Side-chain edits in a minibinder against a COQ10 START domain protein

An arginine projecting from a helix marks the binding site on the target, a coenzyme Q-binding protein COQ10 START domain-containing protein from Rhodospirillales. Beside it lie acidic residues, a hydrophobic patch and an exposed strand edge. The binder has 78 residues. All structures and outcomes here are computed predictions, and none is a laboratory measurement.

Target sequence: MFDLVADVQRYPEFLPTWQAVRVRNTKDDGYDTDQVVRLGPVRHTFTTHTQLSAPNAIRVQSSQAPFRQFELLWTFDVADDGGCLITLDVTFELRSRALSALGMLLSRDSVDRMITAFEDRAHRMYGPPANTSHDC

Starting binder sequence: MLIRVRFQFKTKEGNKRLIRVPVTLIDKDEGIEFVVEASYEKTKDEIKLIDEKIKVNKKVSKKKYEELEKLAKEFLKN

Modelled complex:
């Protein structure tokens, strides 16, 4: 799962919300992106800085409009019962004009659809998961 | 206002998924911390709300409470 979430260049192939992604300044521990997403009839562009801590965490930051402050953290762990625990932790400072776009992208329904799309892509690429932490 | 939304997805055997979504709103000017925590169970075709708790760190007016609840629930929409 970490590898699929970290490979943002592939998002337009299987995540309908993502229209385009450009990756810049790739290093072993991170990269920068320019992303275009479509939320309803509107396209939004944003720039992020991503830090990678393989295989457990991905930290994404943006200081550019529409966000005054934005930080996102993906984590991937094995739960106590041997299942998969995926956490998406988002912190941002609200601007009034940005609320509906954020609600479209960061609602419970939207994030569940995105996780399901990642899981479906993992099945197509690697087959059904074994009961291990890397099959999250 | 500072907003923190956390989505926790726990996948269990038998195609069930537990989804926990704590939404925290922090109004630094008024010192308010308002938390809505929703928990869901997802089966193959259905997501059901199984618990919802609201916590606030101090007494707020009815109008303020309704504004905060409306905002937090934007992130809990289907």
């Amino acid at each position: 799962m970490f590898d699929l979430v970290a490979d943002v260049q592939r998002y337009p192939e299987f995540l309908p919300t993502w229209q385009a992604v450009r990756v810049r300044n790739t290093k072993d521990d991170g990269y920068d992106t320019d992303q275009v997403v479509r939320l309803g009839p509107v396209r939004h562009t944003f720039t992020t800085h991503t830090q990678l801590s393989a295989p457990n965490a991905i930290r994404v930051q943006s200081s550019q409009a529409p966000f005054r402050q934005f930080e996102l953290l993906w984590t991937f762990d094995v739960a106590d019962d041997g299942g998969c625990l995926i956490t998406l932790d988002v912190t941002f400072e609200l601007r009034s004009r940005a609320l509906s776009a954020l609600g479209m992208l960061l609602s419970r329904d939207s994030v569940d659809r995105m996780i399901t799309a990642f899981e479906d892509r993992a099945h197509r690429m690697y087959g059904p998961p074994a009961n291990t932490s890397h099959d999250c | 206002m500072l907003i923190r939304v956390r989505f926790q997805f726990k996948t269990k055997e038998g195609n069930k998924r537990l989804i926990r979504v704590p939404v925290t709103l922090i109004d630094k000017d008024e010192g308010i911390e308002f938390v809505v925590e929703a928990s869901y169970e997802k089966t193959k075709d259905e997501i059901k709300l199984i618990d919802e708790k609201i916590k606030v760190n101090k007494k707020v007016s009815k109008k303020k409470y309704e504004e905060l609840e409306k905002l937090a629930k934007e992130f809990l929409k289907n």

The binder's first strand pairs with the target strand running from Cys84 to Leu94. Its other strands face target Arg108 and Asp112, and its helix reaches the patch around target Leu99. Each step applies scripted edits to the reference, the best design so far. Edited residues always belong to the binder, and the partners they contact belong to the target.

Step 1 changes Pro22, which has no stable partner, to Arg, and Glu74, which grazes target Leu99, Gly103 and Ser107, to Ile. The design is predicted to bind better and becomes the reference. Ile74 rests against Leu99, while Arg22 finds no lasting contact. A hydrocarbon side chain plausibly suits this patch better than a carboxylate, although the two edits are not separated.

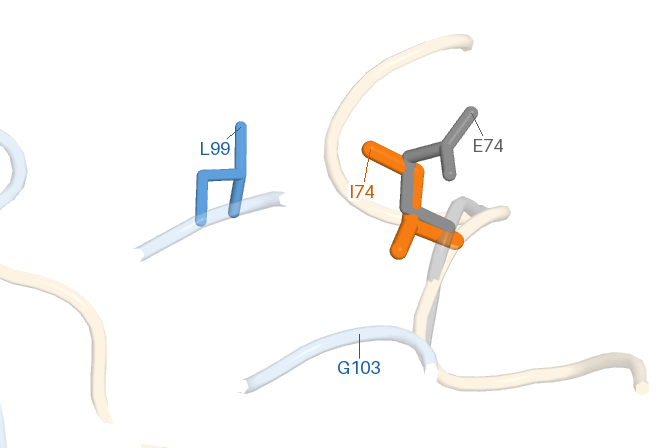
Glu74 to Ile near target Leu99 and Gly103, with the old side chain gray, the new one orange and target residues blue. Dashes in these pictures mark polar contacts in a single prediction; some don't hold up in repeat predictions, and the text doesn't count them.

In step 2, Val21 to Ile alters a contact with target Arg108, and Leu71 to Ile alters one with target Leu94 and Leu99. Computed binding is about the same, so the reference stays. Ile21 still meets Arg108, and Ile71 keeps Leu99 but loses Leu94. Both positions seem to accept a similar aliphatic side chain.

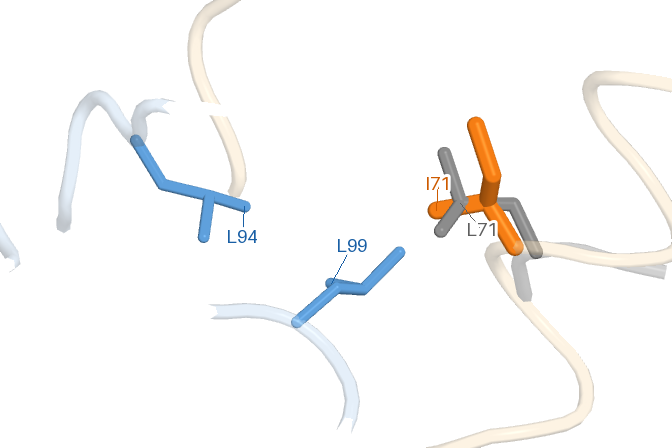
Leu71 to Ile beside target Leu94 and Leu99.

Step 3 combines Ile3 to His, Val5 to Leu and Arg17 to Phe. Ile3 lies against target Phe92 and Leu94, Val5 pairs with the Val90 backbone, and Arg17 forms salt bridges to Asp112 and Glu119 and a hydrogen bond to Thr116. Computed binding goes down, and the edits are dropped. His3 and Leu5 keep their strand pairing, but Phe17 only brushes target His123. Losing the positive charge between the acids is a likely cost, and polar histidine may also fit poorly beside Phe92.

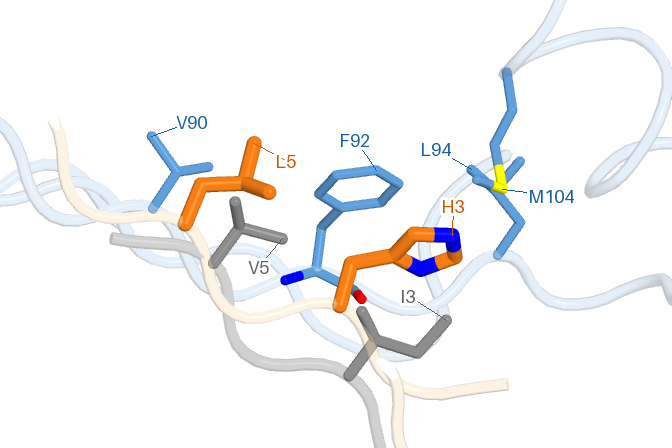
Ile3 to His and Val5 to Leu, with target Val90, Phe92, Leu94 and Met104.

Step 4 makes Ile47 to Gln and Leu76 to Pro. Ile47 leans on target Arg108, which Leu76 touches only lightly. This variant is predicted to bind worse and is set aside. Gln47 hydrogen-bonds to Arg108 and Asp109, and the Pro76 backbone to Arg108, but binder Val21 loses Arg108 and binder Phe75 loses Leu99. The new polar bonds may not repay the disturbed packing, and proline may distort the end of the helix.

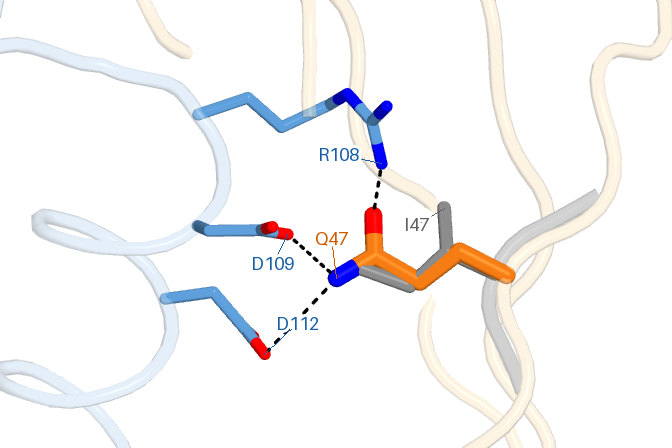
Ile47 to Gln among target Arg108, Asp109 and Asp112.

Step 5 introduces Met1 to Phe, Ile74 to Tyr and Lys77 to Thr. Met1 pairs with the backbone of target Leu94, Ile74 contacts Leu99, and Lys77 skims Ser107, Arg108 and Asp109. Computed binding falls, leaving the reference in place. Phe1 adds contact with Arg97, Tyr74 reaches Gly103 as well as Leu99, and Thr77 grazes Asp109. Binder Lys64 now approaches target Arg97, a possible repulsion, but the contacts give no clear explanation.

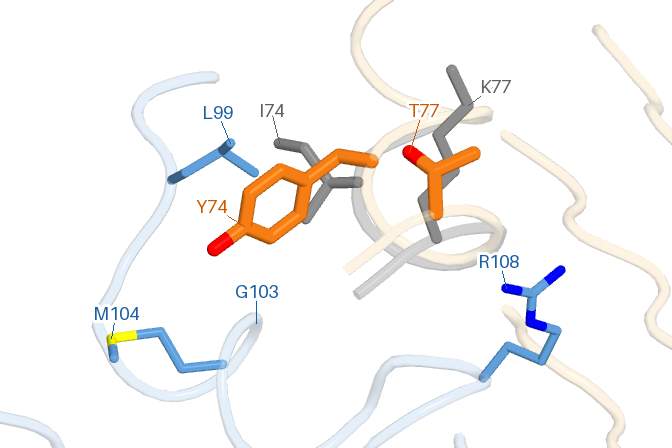
Ile74 to Tyr and Lys77 to Thr, with target Leu99, Gly103, Met104 and Arg108.

Step 6 brings Val5 to Ile, Lys10 to Tyr and Lys77 to Asn. Val5 pairs with target Val90, Lys10 touches Ala79 and forms a salt bridge with Asp81, and Lys77 makes only glancing contacts. The result is predicted to bind better, and all three edits enter the reference. Ile5 keeps the pairing. Tyr10 hydrogen-bonds to Asp81 and lies against Gly83, and binder Lys12 now meets both. Asn77 hydrogen-bonds to Ser107 and the backbone of Arg108 and Asp109, a role that suits a short amide. The added contacts may help collectively, but no single edit can be credited.

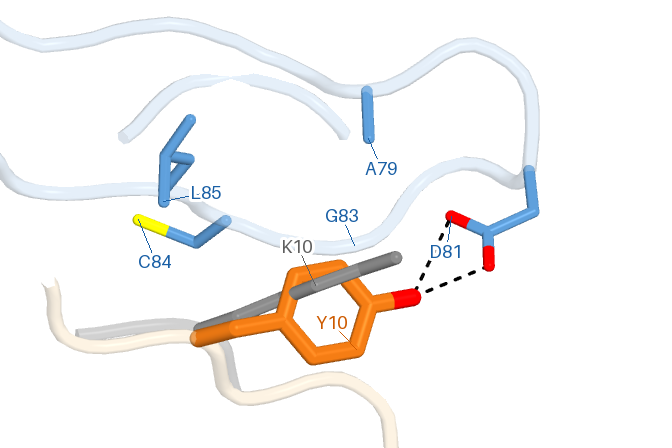
Lys10 to Tyr near target Ala79, Asp81 and Gly83.

In step 7, Tyr10 to Gln replaces the ring next to target Asp81 and Gly83, and Lys28 to Tyr alters a loop residue with no steady partner. Computed binding hardly moves, and neither edit is kept. Gln10 also hydrogen-bonds to Asp81 and touches Ala79, while Tyr28 stays free. A hydrogen-bond donor at position 10 apparently need not be aromatic.

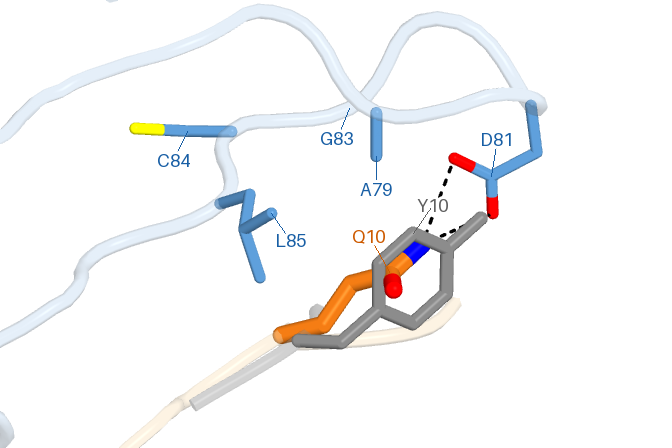
Tyr10 to Gln near target Ala79, Asp81 and Gly83.

Step 8 pairs Arg17 to Leu with Tyr40 to Gly. Arg17 engages target Asp112, Thr116 and Glu119, and Tyr40 lies along Arg108. The design is predicted to bind worse and is not retained. Neither new residue holds a contact, and binder Ile47 also loses Arg108. As in step 3, removal of the Arg17 salt bridges accompanies the decline, though losing the tyrosine and placing flexible glycine in a strand could matter as much.

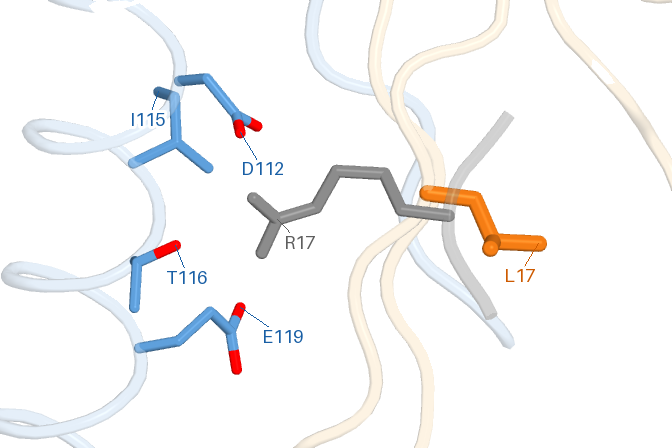
Arg17 to Leu opposite target Asp112, Ile115, Thr116 and Glu119.

Step 9 comprises Thr11 to Val, Ile19 to Trp and Val21 to Gln. Thr11 pairs with the backbone of target Cys84, Ile19 lightly meets Arg108 and Asp112, and Val21 rests on Arg108. Computed binding drops sharply, and the reference stands. Val11 keeps its pairing and touches Glu119. Trp19 presses against Arg108, while Gln21 nearly loses it and binder Phe7 and Leu76 lose their contacts with it. The bulky indole and polar glutamine may together upset the pocket around this arginine.

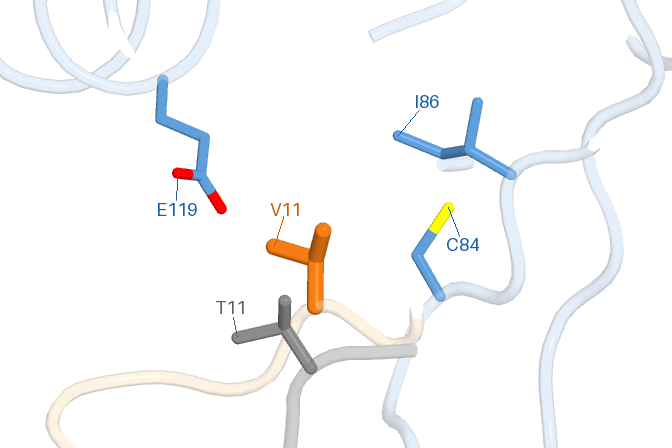
Thr11 to Val with target Cys84, Ile86 and Glu119.

Step 10 makes Arg4 to Phe and Lys42 to His. Arg4 touches target Thr91, and Lys42 forms a salt bridge with Asp112 and a hydrogen bond with Thr116. Predicted binding is essentially unchanged, so the edits are left out. Phe4 lies against Asp89, and His42 hydrogen-bonds to Asp112. The lysine's salt bridge appears replaceable, perhaps because binder Arg17 serves the same acid.

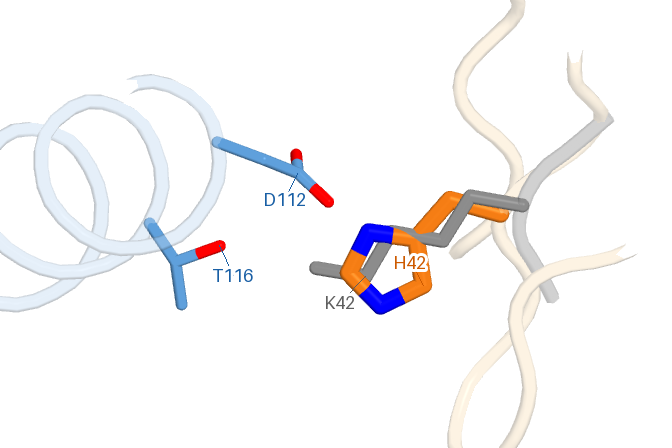
Lys42 to His beside target Asp112 and Thr116.

Step 11 edits the first strand with Ile5 to Val, Phe9 to Pro and Thr11 to Asn. The old residues pair with the backbones of target Val90, Ile86 and Cys84, respectively, and the Phe9 ring contacts Val111, Asp112 and Ile115. The variant is predicted to bind far worse and is discarded. Val5 stays paired, but Pro9 retains only Ile115, Asn11 has no stable partner, and binder Tyr10 loses Asp81. Proline lacks the backbone NH used in strand pairing, so it probably unzips this end of the shared sheet while also removing a ring from the helix face.

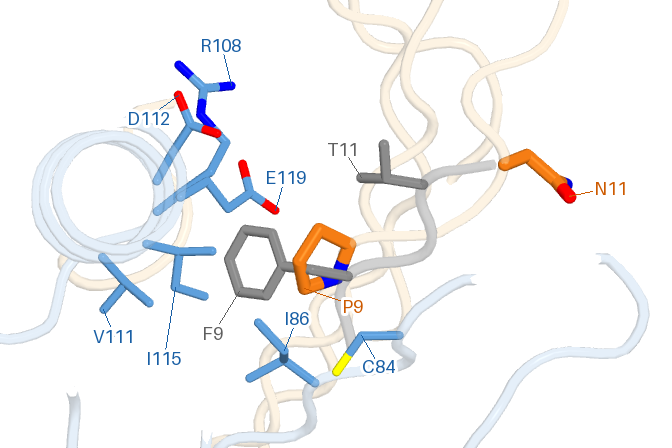
Phe9 to Pro and Thr11 to Asn, with target Cys84, Ile86, Val111, Asp112 and Ile115.

In step 12, Leu2 to Gln changes a contact with target Thr91, and Arg6 to Asn changes a residue that touches Thr87 and forms a salt bridge with Asp89. Computed binding holds level, as does the reference. Gln2 still meets Thr91, and Asn6 hydrogen-bonds to Asp89. This face of the strand is probably exposed to water, where a salt bridge often adds little.

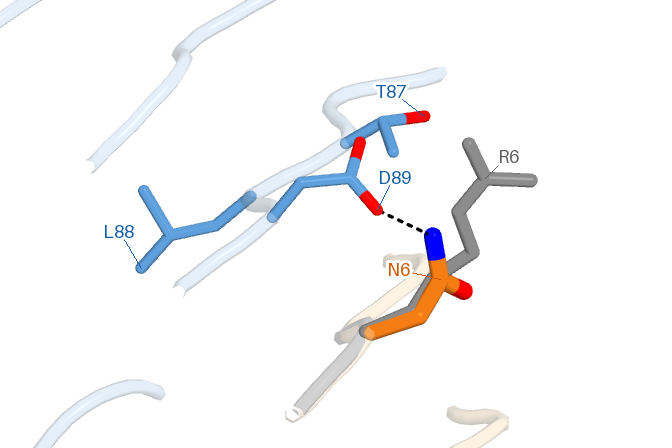
Arg6 to Asn across from target Thr87, Leu88 and Asp89.

Step 13 combines Leu2 to Gln, Lys42 to Glu and Leu71 to Ile. The old side chains contact target Thr91, Asp112 and Thr116, and Leu99, respectively. The design is predicted to bind about as well and is not adopted. Gln2 keeps Thr91, Ile71 only skims Leu94 and Leu99, and Glu42 sits near the like-charged Asp112. Tolerance of this reversal suggests that the charge at position 42 matters little.

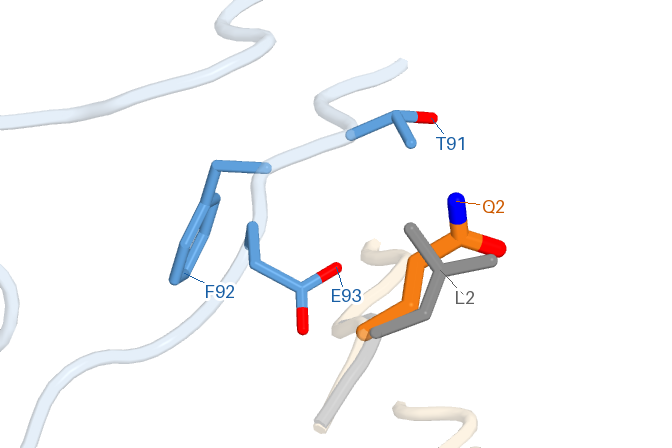
Leu2 to Gln next to target Thr91, Phe92 and Glu93.

Step 14 makes Thr11 to Asp, at the backbone pairing with target Cys84, and Lys28 to Tyr, away from any steady contact. Computed binding shows no real change, and the reference remains. Asp11 preserves the pairing despite approaching the negative Glu119, and Tyr28 again has no partner. The backbone at position 11 may count for more than its side chain.

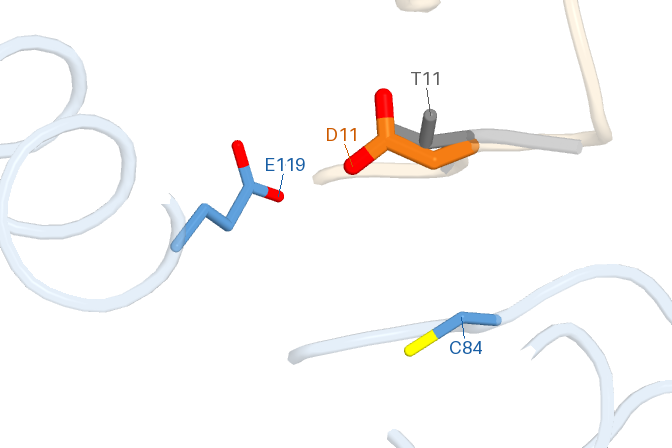
Thr11 to Asp with target Cys84 and Glu119.

Step 15 introduces Arg6 to Phe and Phe75 to Met. Arg6 meets target Thr87 and Asp89, while Phe75 nestles among Phe92, Leu99, Leu102, Gly103 and Leu106 and bonds through its backbone to Arg108. Predicted binding is similar, and the edits go no further. Phe6 covers the same partners, and binder Arg4 takes over the Asp89 salt bridge. Met75 keeps only Leu106 and the backbone bond. A flexible hydrophobic chain seems sufficient, though the contacts do not explain why the lost packing costs so little.

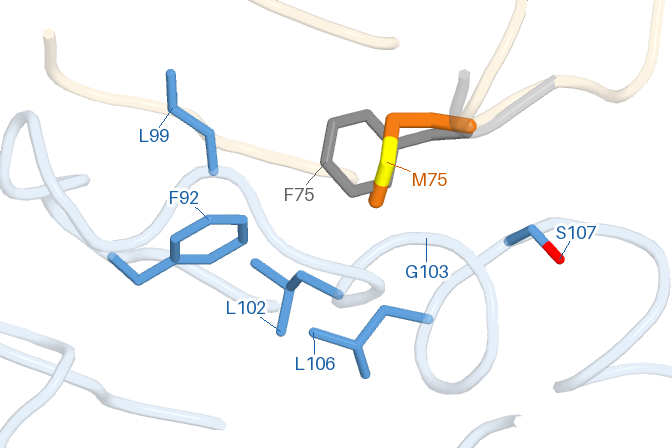
Phe75 to Met among target Phe92, Leu99, Leu102, Gly103 and Leu106.

Step 16 applies Leu2 to Lys, Phe7 to Gln and Asn77 to Lys. Leu2 touches target Thr91, Phe7 pairs with Leu88 and contacts Ser107, Arg108 and Val111, and Asn77 hydrogen-bonds along Ser107 to Asp109. Computed binding stays about even, so nothing carries forward. Lys2 keeps Thr91, and Lys77 makes only faint contact. Gln7 retains the pairing and Val111 and bonds to the Leu106 backbone, which may offset the missing ring. The Asn77 bonds appear dispensable here.

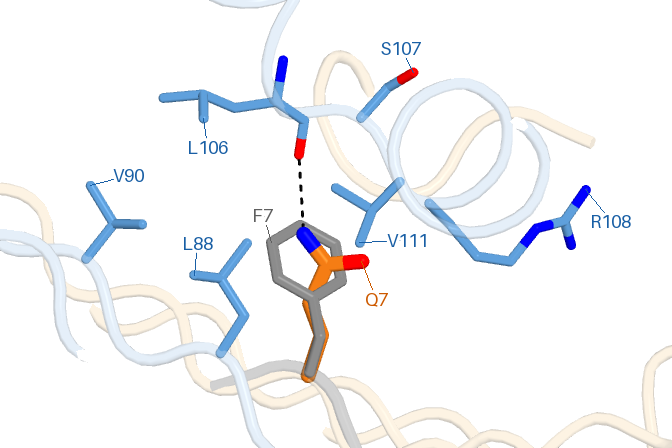
Phe7 to Gln with target Leu88, Leu106, Ser107, Arg108 and Val111.

Step 17 makes Ile3 to Trp, Leu76 to Asp and Asn77 to Tyr. Ile3 pairs with and leans on target Phe92, the Leu76 backbone bonds to Arg108, and Asn77 engages Ser107 to Asp109. The variant is predicted to bind comparably, and the reference is kept. Trp3 extends to Leu99 as binder Leu71 loses it, while Asp76 and Tyr77 both bond to Arg108 through their backbones. Such bonds depend little on side-chain identity, which may explain the tolerance.

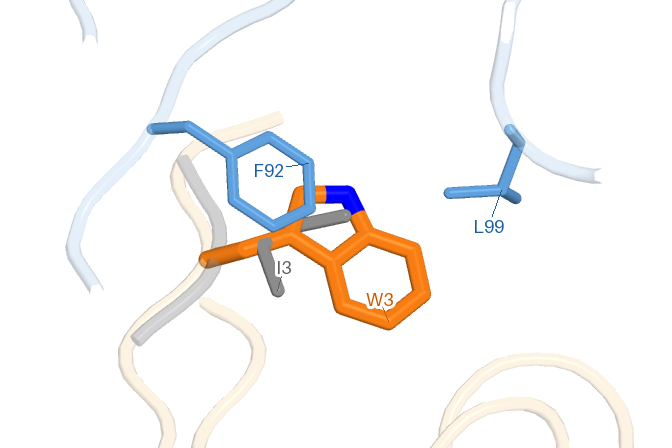
Ile3 to Trp beside target Phe92 and Leu99.

In step 18, Leu2 to Ser shortens the side chain on target Thr91, and Arg6 to Tyr replaces the one on Thr87 and Asp89. Computed binding is again steady, and the edits are not taken up. Ser2 hydrogen-bonds to Glu93, Tyr6 lies over Thr87 and Asp89, and binder Arg4 supplies the salt bridge to Asp89. Both positions appear to accept varied chemistry.

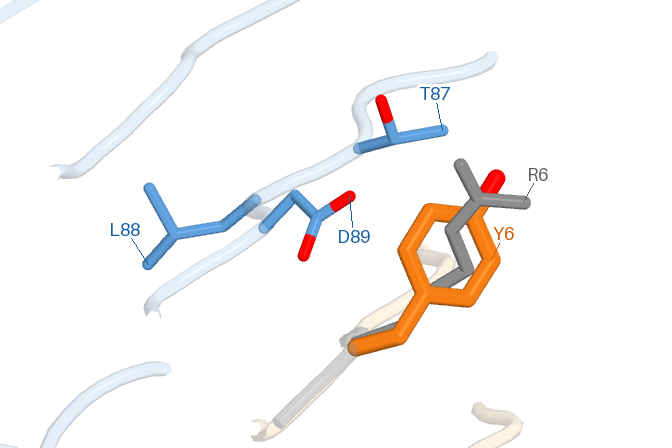
Arg6 to Tyr across from target Thr87, Leu88 and Asp89.

Step 19 makes Phe7 to Tyr, Gln8 to Tyr and Lys42 to Tyr. Phe7 sits between target Leu88 and the helix bearing Arg108, Gln8 grazes Leu85 to Thr87, and Lys42 engages Asp112 and Thr116. Computed binding goes down, and the edits are dropped. Tyr7 adds bonds to the Leu106 and Arg108 backbones, Tyr8 meets Thr87 as binder Arg6 loses it, and Tyr42 touches Asp112 without a salt bridge. Since other edits at positions 7 and 42 are tolerated, crowding by the larger rings is a possible cause, but the contacts do not settle it.

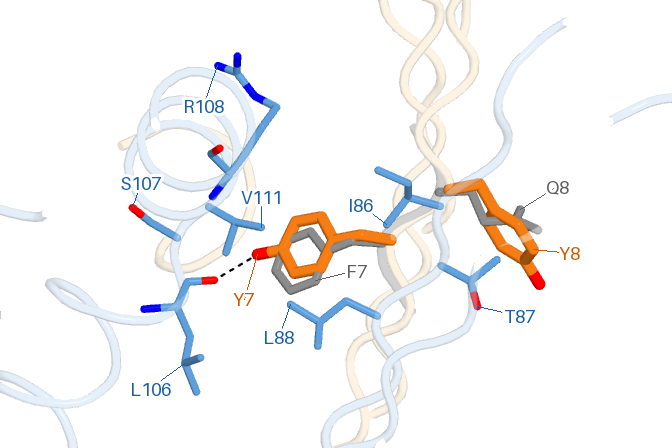
Phe7 to Tyr and Gln8 to Tyr, with target Thr87, Leu88, Leu106, Arg108 and Val111.

The best design is the reference from step 6, carrying Val5 to Ile, Lys10 to Tyr, Pro22 to Arg, Glu74 to Ile and Lys77 to Asn. It is predicted to bind far better than the starting binder, with a confidently modelled interface.

Final binder sequence: MLIRIRFQFYTKEGNKRLIRVRVTLIDKDEGIEFVVEASYEKTKDEIKLIDEKIKVNKKVSKKKYEELEKLAKIFLNN

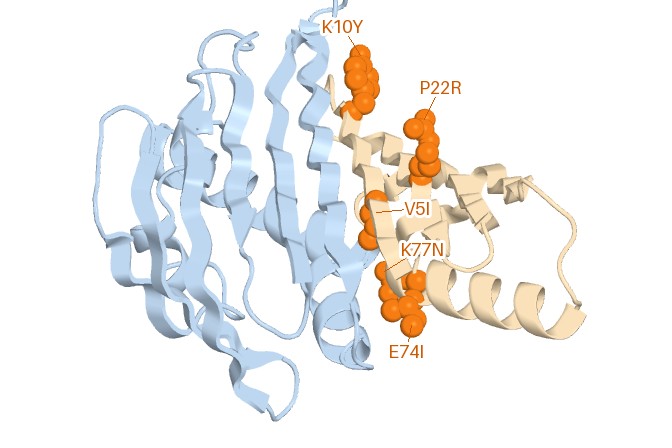
The final complex, with the target pale blue, the binder pale orange and side chains that differ from the start as orange spheres.

The predictions favor a binder whose first strand pairs without interruption along target Cys84 to Leu94, through binder positions 1, 3, 5, 7, 9 and 11, with Phe9 against target Val111 and Ile115. They favor a positive Arg17 between target Asp112 and Glu119, and Val21, Tyr40 and Ile47 closely fitted around target Arg108. The patch around target Phe92 and Leu99 suits hydrophobic side chains at binder positions 3, 71, 74 and 75. A hydrogen-bond donor at position 10 suits target Asp81, while positions 2, 4, 6, 42 and 77 allow considerable variety.

Because the edits come in groups, the cautions are inferences. The predictions disfavor proline in the pairing strand, loss of the charge at position 17, and bulky, polar or missing side chains in place of the packing at positions 19, 21, 40 and 47. Extra hydrogen bonds or larger rings do not by themselves raise computed binding.